# A helical minibinder against a bacterial MOSC domain-containing protein

The target, a bacterial MOSC domain-containing protein or possibly one domain of it: MRRIPLTPETEALAHRLVWFETPDEALSDPVRFVAYALARATHEDMNVLRRFLTGDDFREALDGAPPGIIDARSWAYWNSKFGRYPAPPMPARRFG

The starting binder, 66 residues long: SKKEKIIKELQEIFEELGFKLSSFSKKQKKQYLELLNAFDNLLDSGKPTERRIEVMYKNAKKIAAQ

Backbone model:
């Protein structure tokens, strides 16, 4: 996963996508940050990310997303864009 | 330790908010669930820092104050 630099634009993006973290913490884990983007980003938000990231980076975030971040509709959509029919199981918490 | 104390306090806050969940607005319910999910993921990572836990504590308090 490529790093996303902290700039005024990406700071604003972090505030929109991950309201409960500081921008530096949100951007410090790019897989998790992009997972939030896959679920929540507008078209314009995605254009910001595409300046720094490639399709492989977005695929990595989809595959590495922690549980509960990506909703079922977004999960199906992004997996279909990556040629995965049917979509694999959504990530789930383990208790053991 | 200070970190373990703050984690326990935050768990207690989430429990208290959970008892009030039926009285929350749609926005408050969404914020509560998002923050709880982030907290669970942080604990599951096995490496929560004191700073990250404190930020979550502040945000949990804010949900109740809306």

The site had an aromatic loop, target Trp19 and Phe20, against which the binder laid Gln31, Leu35 and Ala38 from helix 2 and Asn59 from helix 3. Next came an acidic stretch, target Glu21, Asp24 and Glu25, facing binder Arg51 and Arg52. The later turns of helix 2 met the target's loop around Pro67 and its Arg93.

All structures and binding effects described here were predicted by computation, and none was measured. Each step mutated the incumbent, the best binder up to that point.

## Helix 2 and its neighbours

The first step changed Glu34 to Ser, Asn37 to Val and Asp40 to Ser in helix 2, and Val55 to Phe in helix 3. The variant ranked worse and was dropped. Glu34 had hydrogen-bonded to target Trp19 and paired with target Arg40, Asn37 had hydrogen-bonded to target Pro67 and Arg93, and Asp40 had rested against that arginine. Val55 had only grazed target Phe20. Losing polar contacts was a plausible cause, but the variant could not be placed reliably, and no single mutation could be blamed.

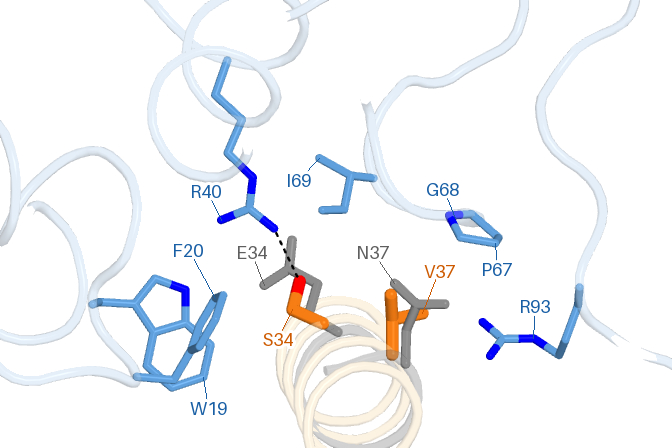
Asn37 to Val and Glu34 to Ser near target Trp19, Arg40, Pro67 and Arg93, with old side chains gray, new ones orange and target residues blue. Dashes in these pictures mark polar contacts in a single prediction; the text follows the consensus of the predictions, so the two can differ.

Asp44 to Tyr, further along helix 2, was predicted to be tolerated, with no gain to justify keeping it. The salt bridge to target Arg93 gave way to packing against that residue and a hydrogen bond to the backbone of target Arg94. Binder Leu35 reached target Trp19, but binder Asn37 lost its hold on target Pro67 and Gly68, so gains and losses may have cancelled.

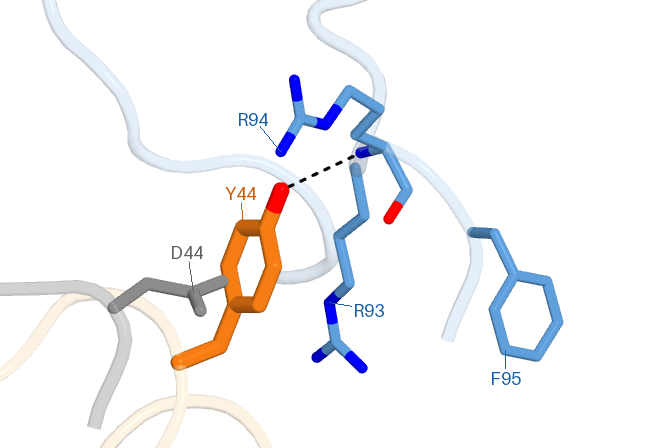
Asp44 to Tyr beside target Arg93, Arg94 and Phe95.

Ala38 to Gly in helix 2, with Arg51 to Lys in helix 3, was predicted to be harmful and was discarded. Ala38 had sat against target Phe20, and Arg51 had formed a salt bridge with target Asp24. The new binding mode was uncertain. Glycine removes a packing methyl and can loosen a helix, while lysine offers fewer hydrogen bonds than arginine, so either could have contributed.

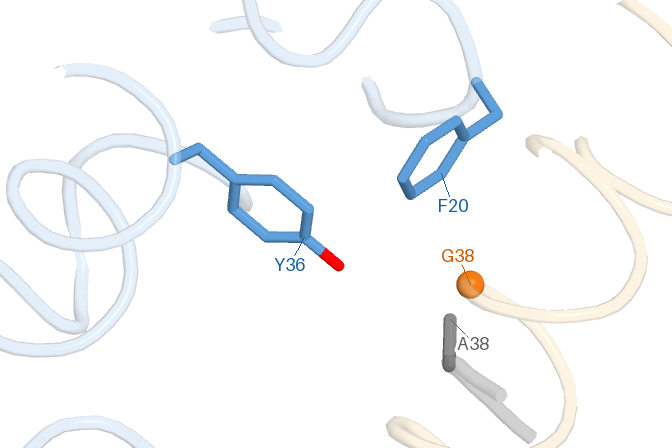
Ala38 to Gly with target Phe20 and Tyr36.

Changing Asn41 to Tyr in helix 2 left the ranking about level, and the starting design stayed. Asparagine had hydrogen-bonded to the target's Pro67 backbone and Arg93. Tyrosine instead lay against target Arg32 and Pro66 and hydrogen-bonded to target Asp29, apparently an even trade once contacts elsewhere had shifted.

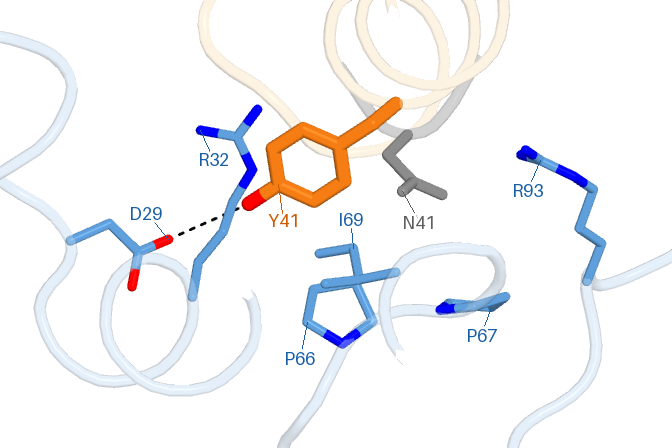
Asn41 to Tyr among target Asp29, Arg32, Pro66, Pro67 and Arg93.

The next step combined Asn41 to Trp, Asp44 to Glu and Met56 to Leu. It ranked better and became the incumbent. The indole covered target Arg32 and Pro66, both good partners for a flat ring. Glu44 only brushed target Arg94, while binder Asp40 took up a salt bridge to target Arg93. In helix 3, Leu56 just reached target Phe20, where methionine had made no lasting contact. This step alone could not apportion the credit.

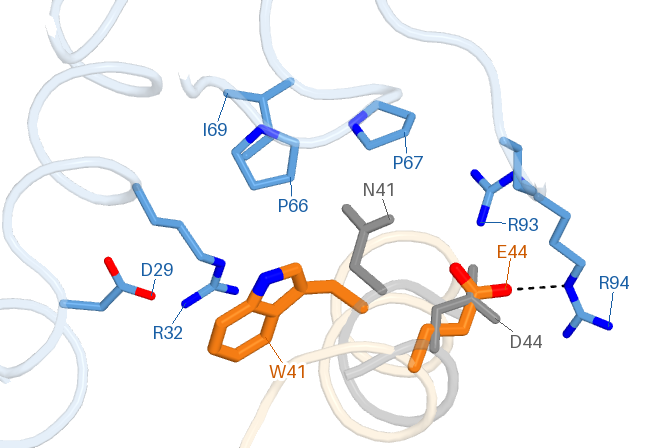
Asn41 to Trp and Asp44 to Glu with target Arg32, Pro66, Arg93 and Arg94.

## The aromatic loop and the binder's periphery

Asn59 to Tyr, in helix 3, was predicted to be damaging and was not kept. Asparagine had packed against target Trp19 and Phe20 and hydrogen-bonded to the Phe20 backbone. Losing that bond may have mattered, though there was no dependable model of the new complex.

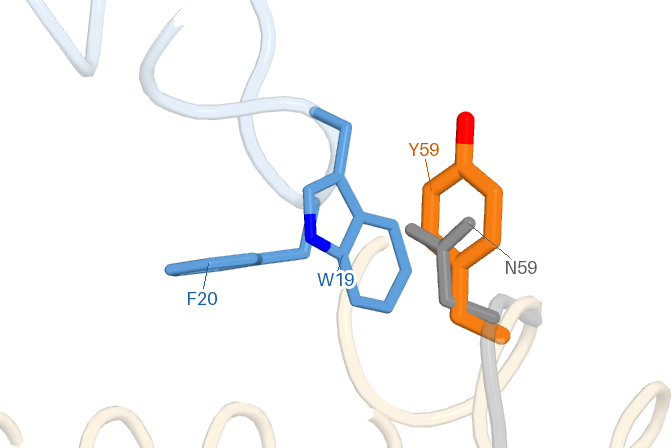
Asn59 to Tyr beside target Trp19 and Phe20.

Asn59 to Tyr then came with Phe24 to Met in a binder loop, and Gln28 to Met and Lys29 to Glu in helix 2. The set was predicted to be advantageous, and all four were carried forward. Tyr59 lay against target Trp19 and Phe20 without the backbone bond, and binder Leu56 settled onto Phe20. The other three positions had no stable target contact before or after. Since the tyrosine alone had ranked worse, they presumably acted indirectly, perhaps through the binder's fold.

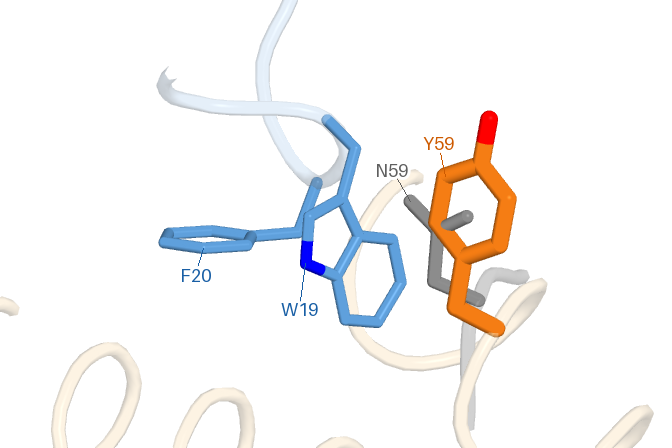
Asn59 to Tyr, one of this step's four mutations, with target Trp19 and Phe20.

Leu36 to Lys, in helix 2, ranked better and joined the incumbent. Neither side chain engaged the target steadily, so the contacts did not explain the gain.

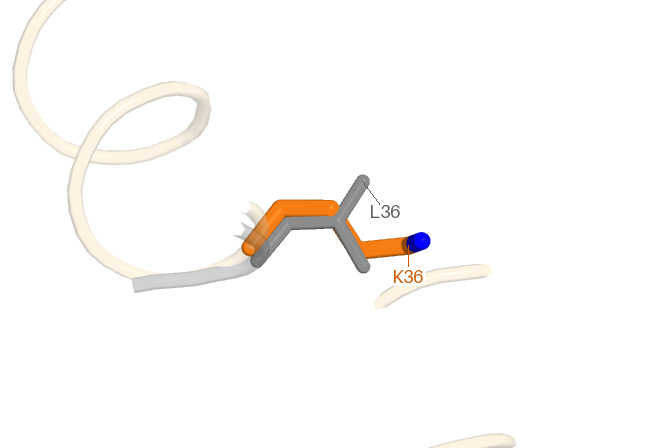
Leu36 to Lys, with no target residue close enough to draw.

Together, Ala38 to Ser, Glu44 to Ser, Arg52 to Ala and Tyr59 to Arg ranked far worse and were rejected. In the incumbent, Ala38 and Tyr59 had packed against the target's aromatic loop, Glu44 had paired with target Arg93, and Arg52 with target Glu21 and Glu25. No convincing arrangement emerged for the variant. Removing salt bridges while putting polar groups against the rings probably cost too much at once.

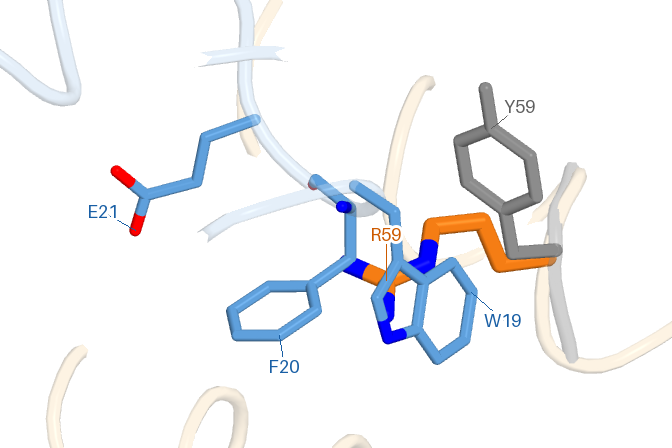
Tyr59 to Arg near target Trp19, Phe20 and Glu21, with the variant superimposed on the earlier design's pose.

In helix 1, Lys3 to Ile was predicted to be harmless but no improvement, so lysine stayed. Neither residue made a lasting target contact, and a new hydrogen bond from binder Arg52 to the backbone of target Glu25 brought no evident benefit.

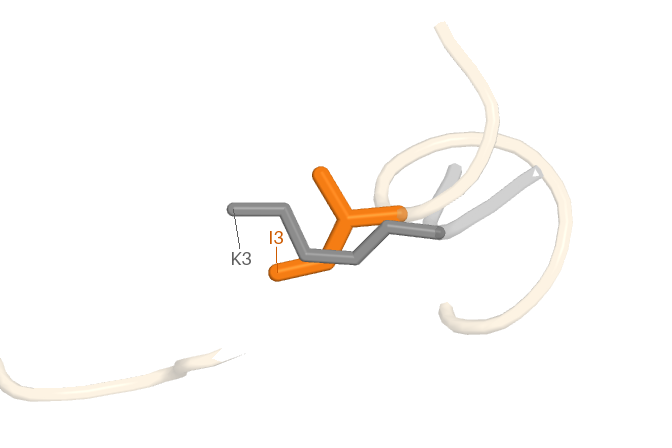
Lys3 to Ile, with no target residue within drawing range.

Ile13 to Leu in helix 1 and Val55 to Ile in helix 3 were jointly predicted to be helpful, and both were kept. Position 13 remained out of the interface. Valine had skimmed target Phe20, Glu21 and Thr22, and isoleucine touched Phe20, Thr22 and Glu25 just as lightly. Better packing within the binder was possible, but these contacts gave no clear reason.

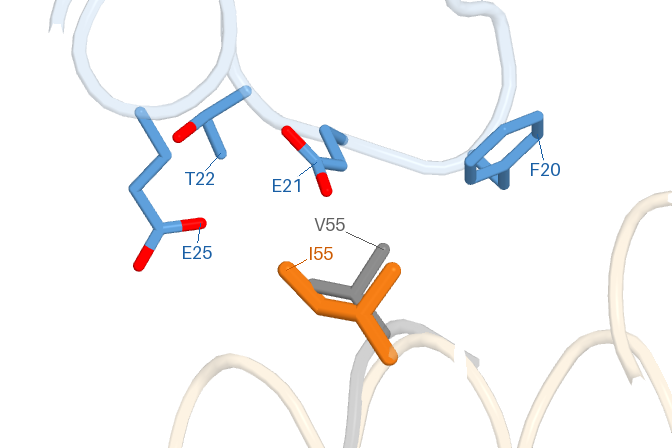
Val55 to Ile near target Phe20, Glu21, Thr22 and Glu25.

## Around the proline loop and the acidic stretch

Asn37 to Gln with Arg52 to Ser was predicted to be very damaging, and the incumbent stood. Asn37 had linked the target's Pro67 backbone and Arg93 while resting on its Gly68, and Arg52 had paired with target Glu21 and leaned on Glu25. The variant's position on the target was unresolved. A longer amide may have fitted poorly, and serine could not replace the positive charge.

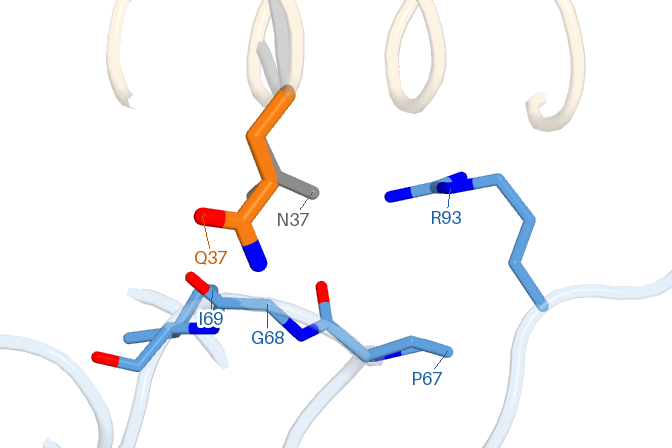
Asn37 to Gln near target Pro67, Gly68 and Arg93, with the variant overlaid on the earlier design's pose.

A step carrying Asp40 to Ile, Trp41 to Asn, Thr49 to Ser and Arg51 to Lys ranked worse and was set aside. Ile40 preserved the packing against target Arg93. Asn41 exchanged the ring's contacts with target Arg32 and Pro66 for the original hydrogen bonds. Ser49, in a loop, lost a faint contact with target Glu25, and Lys51 lost the salt bridge to target Asp24 despite keeping the charge. Positions 41 and 51 were the likeliest causes.

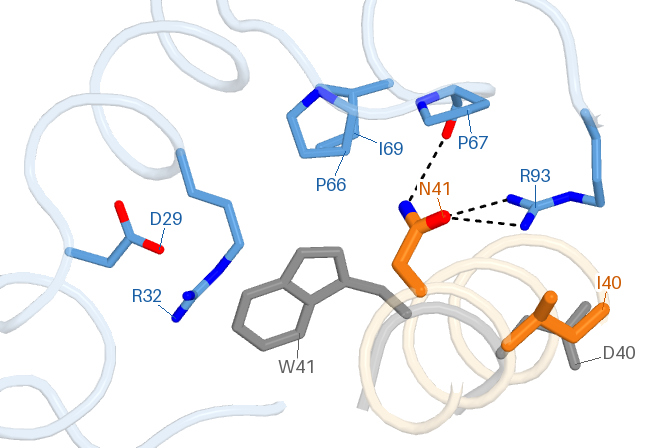
Trp41 to Asn and Asp40 to Ile with target Arg32, Pro66, Pro67 and Arg93.

On its own, Trp41 to Asn was predicted to be harmful, so tryptophan remained. Hydrogen bonds to target Pro67 and Arg93 returned, but the packing against Arg32 and Pro66 went. Binder Arg51 also came off target Thr22, and binder Leu56 off target Phe20. This isolated the value of Trp41 in the incumbent. As tyrosine had only matched asparagine earlier, the larger indole may have been what counted, although the backgrounds differed.

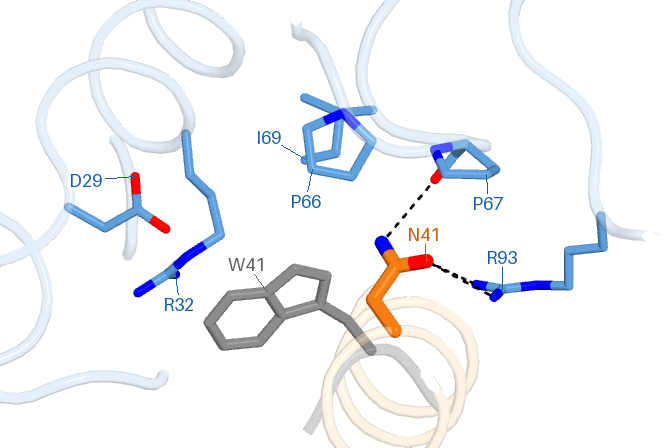
Trp41 to Asn among target Arg32, Pro66, Pro67 and Arg93.

Asn37 to Asp ranked far worse and was dropped. Aspartate still rested on target Gly68 and even formed a salt bridge with target Arg93, but the hydrogen bond to the target's Pro67 backbone vanished. An amide can donate to a backbone carbonyl and a carboxylate cannot, which suggested that a well-placed donor mattered more here than complementary charge.

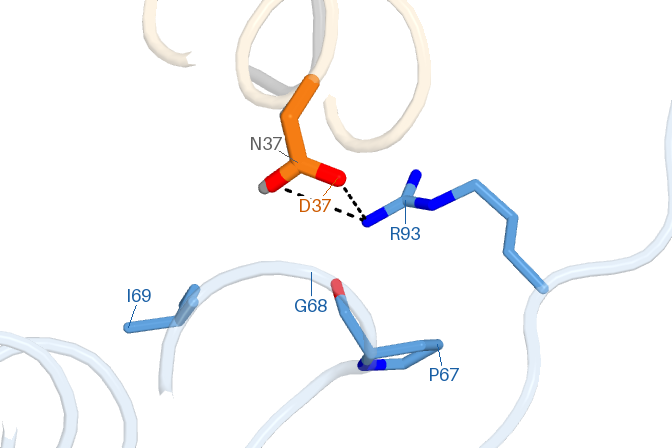
Asn37 to Asp beside target Pro67, Gly68 and Arg93.

Combining Asp40 to Ile, Trp41 to Asp and Ile55 to Tyr was predicted to be severely harmful, and none was retained. Asp40 had lain against target Arg93, Trp41 had covered target Arg32 and Pro66, and Ile55 had made only glancing contacts. Loss of the indole was a reasonable suspect, but the modelled complex was too uncertain to show new contacts.

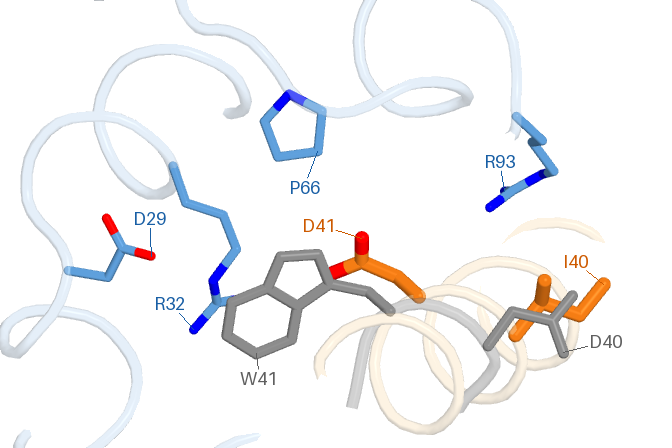
Trp41 to Asp and Asp40 to Ile with target Asp29, Arg32, Pro66 and Arg93.

## The Phe20 and Pro66 surfaces

With Gly18 to Trp in helix 1 and Tyr59 to Gln, the design ranked far worse and was rejected. Gln59 kept tyrosine's contact with target Trp19 but not with Phe20. Binder Arg51 left target Thr22, and binder Arg52 lost its salt bridge to target Glu21, hinting that helix 3 sat less well. Position 18 had no steady target contact either way, but replacing glycine with so bulky a residue could have disturbed the fold.

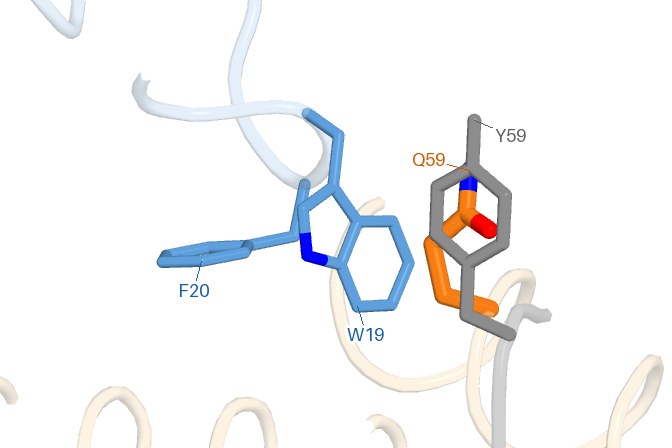
Tyr59 to Gln beside target Trp19 and Phe20.

Met28 to Arg, Trp41 to Asn and Ile55 to Tyr were together predicted to be damaging, leaving the incumbent in place. Position 28 stayed clear of the target, and Tyr55 packed against target Thr22, which isoleucine had only grazed. Otherwise the contacts changed as they had for Trp41 to Asn alone, which may have been enough to explain the result.

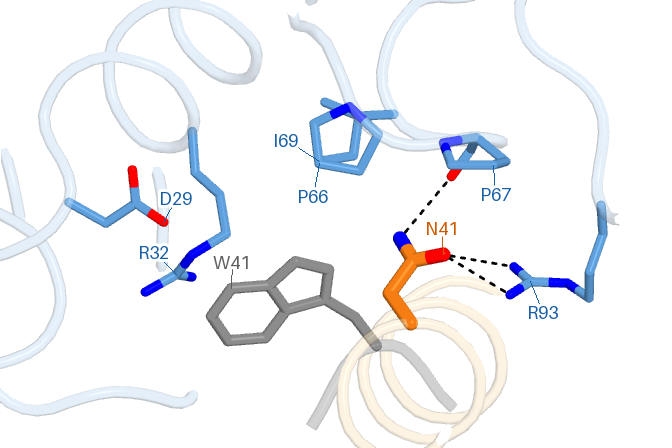
Trp41 to Asn, one of this step's three mutations, with target Arg32, Pro66, Pro67 and Arg93.

Trp41 to Asp by itself ranked far worse and was not adopted. Where the indole had packed, aspartate scarcely reached target Arg32, Pro66 and Arg93, and it paired with neither arginine. Binder Arg51 traded its contact with target Thr22 for a salt bridge to target Glu25. Aspartate supplied neither a ring's surface nor asparagine's hydrogen bonds, which probably explained the larger penalty.

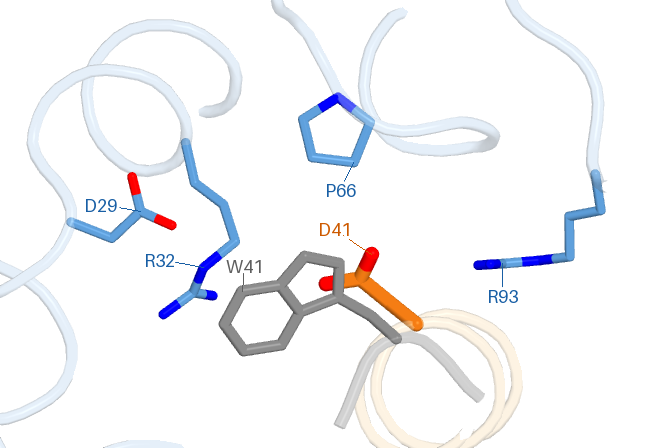
Trp41 to Asp among target Asp29, Arg32, Pro66 and Arg93.

## The whole interface

The best design ranked far better than the start, and its interface was predicted with confidence. It carried Ile13 to Leu, Phe24 to Met, Gln28 to Met, Lys29 to Glu, Leu36 to Lys, Asn41 to Trp, Asp44 to Glu, Val55 to Ile, Met56 to Leu and Asn59 to Tyr.

Its sequence: SKKEKIIKELQELFEELGFKLSSMSKKMEKQYLELKNAFDWLLESGKPTERRIEILYKYAKKIAAQ

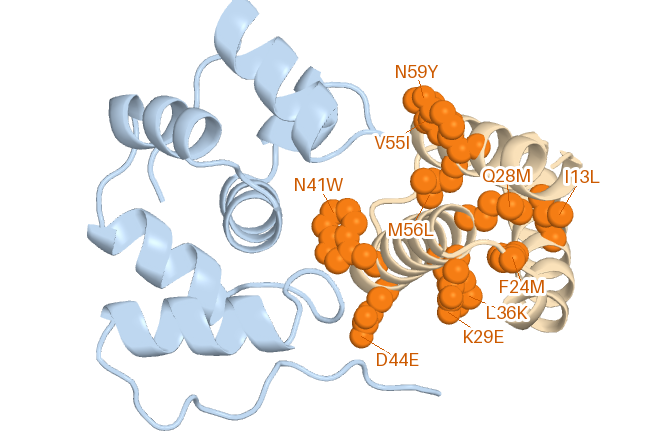
The final complex, with the target pale blue, the binder pale orange and side chains that differ from the start as orange spheres.

The predictions favored a binder that covered target Trp19 and Phe20 with a largely nonpolar surface, here Gln31, Leu35, Ala38, Leu56 and Tyr59, although that tyrosine was favored only alongside mutations outside the interface. At the proline loop they favored tryptophan at binder position 41, over target Arg32 and Pro66, and asparagine at 37, donating to the target's Pro67 backbone. Single mutations supported these two choices most directly.

Around them, the best model paired binder Glu34 and Glu44 with target Arg40 and Arg93, and binder Arg51 and Arg52 with target Asp24 and Glu21. Position 44 had tolerated tyrosine, and the other three were changed only in combinations, all of which ranked lower. The predictions argued most clearly against aspartate at 37 or 41, where a nearby target arginine did not make a negative charge a substitute for a hydrogen-bond donor or a broad ring.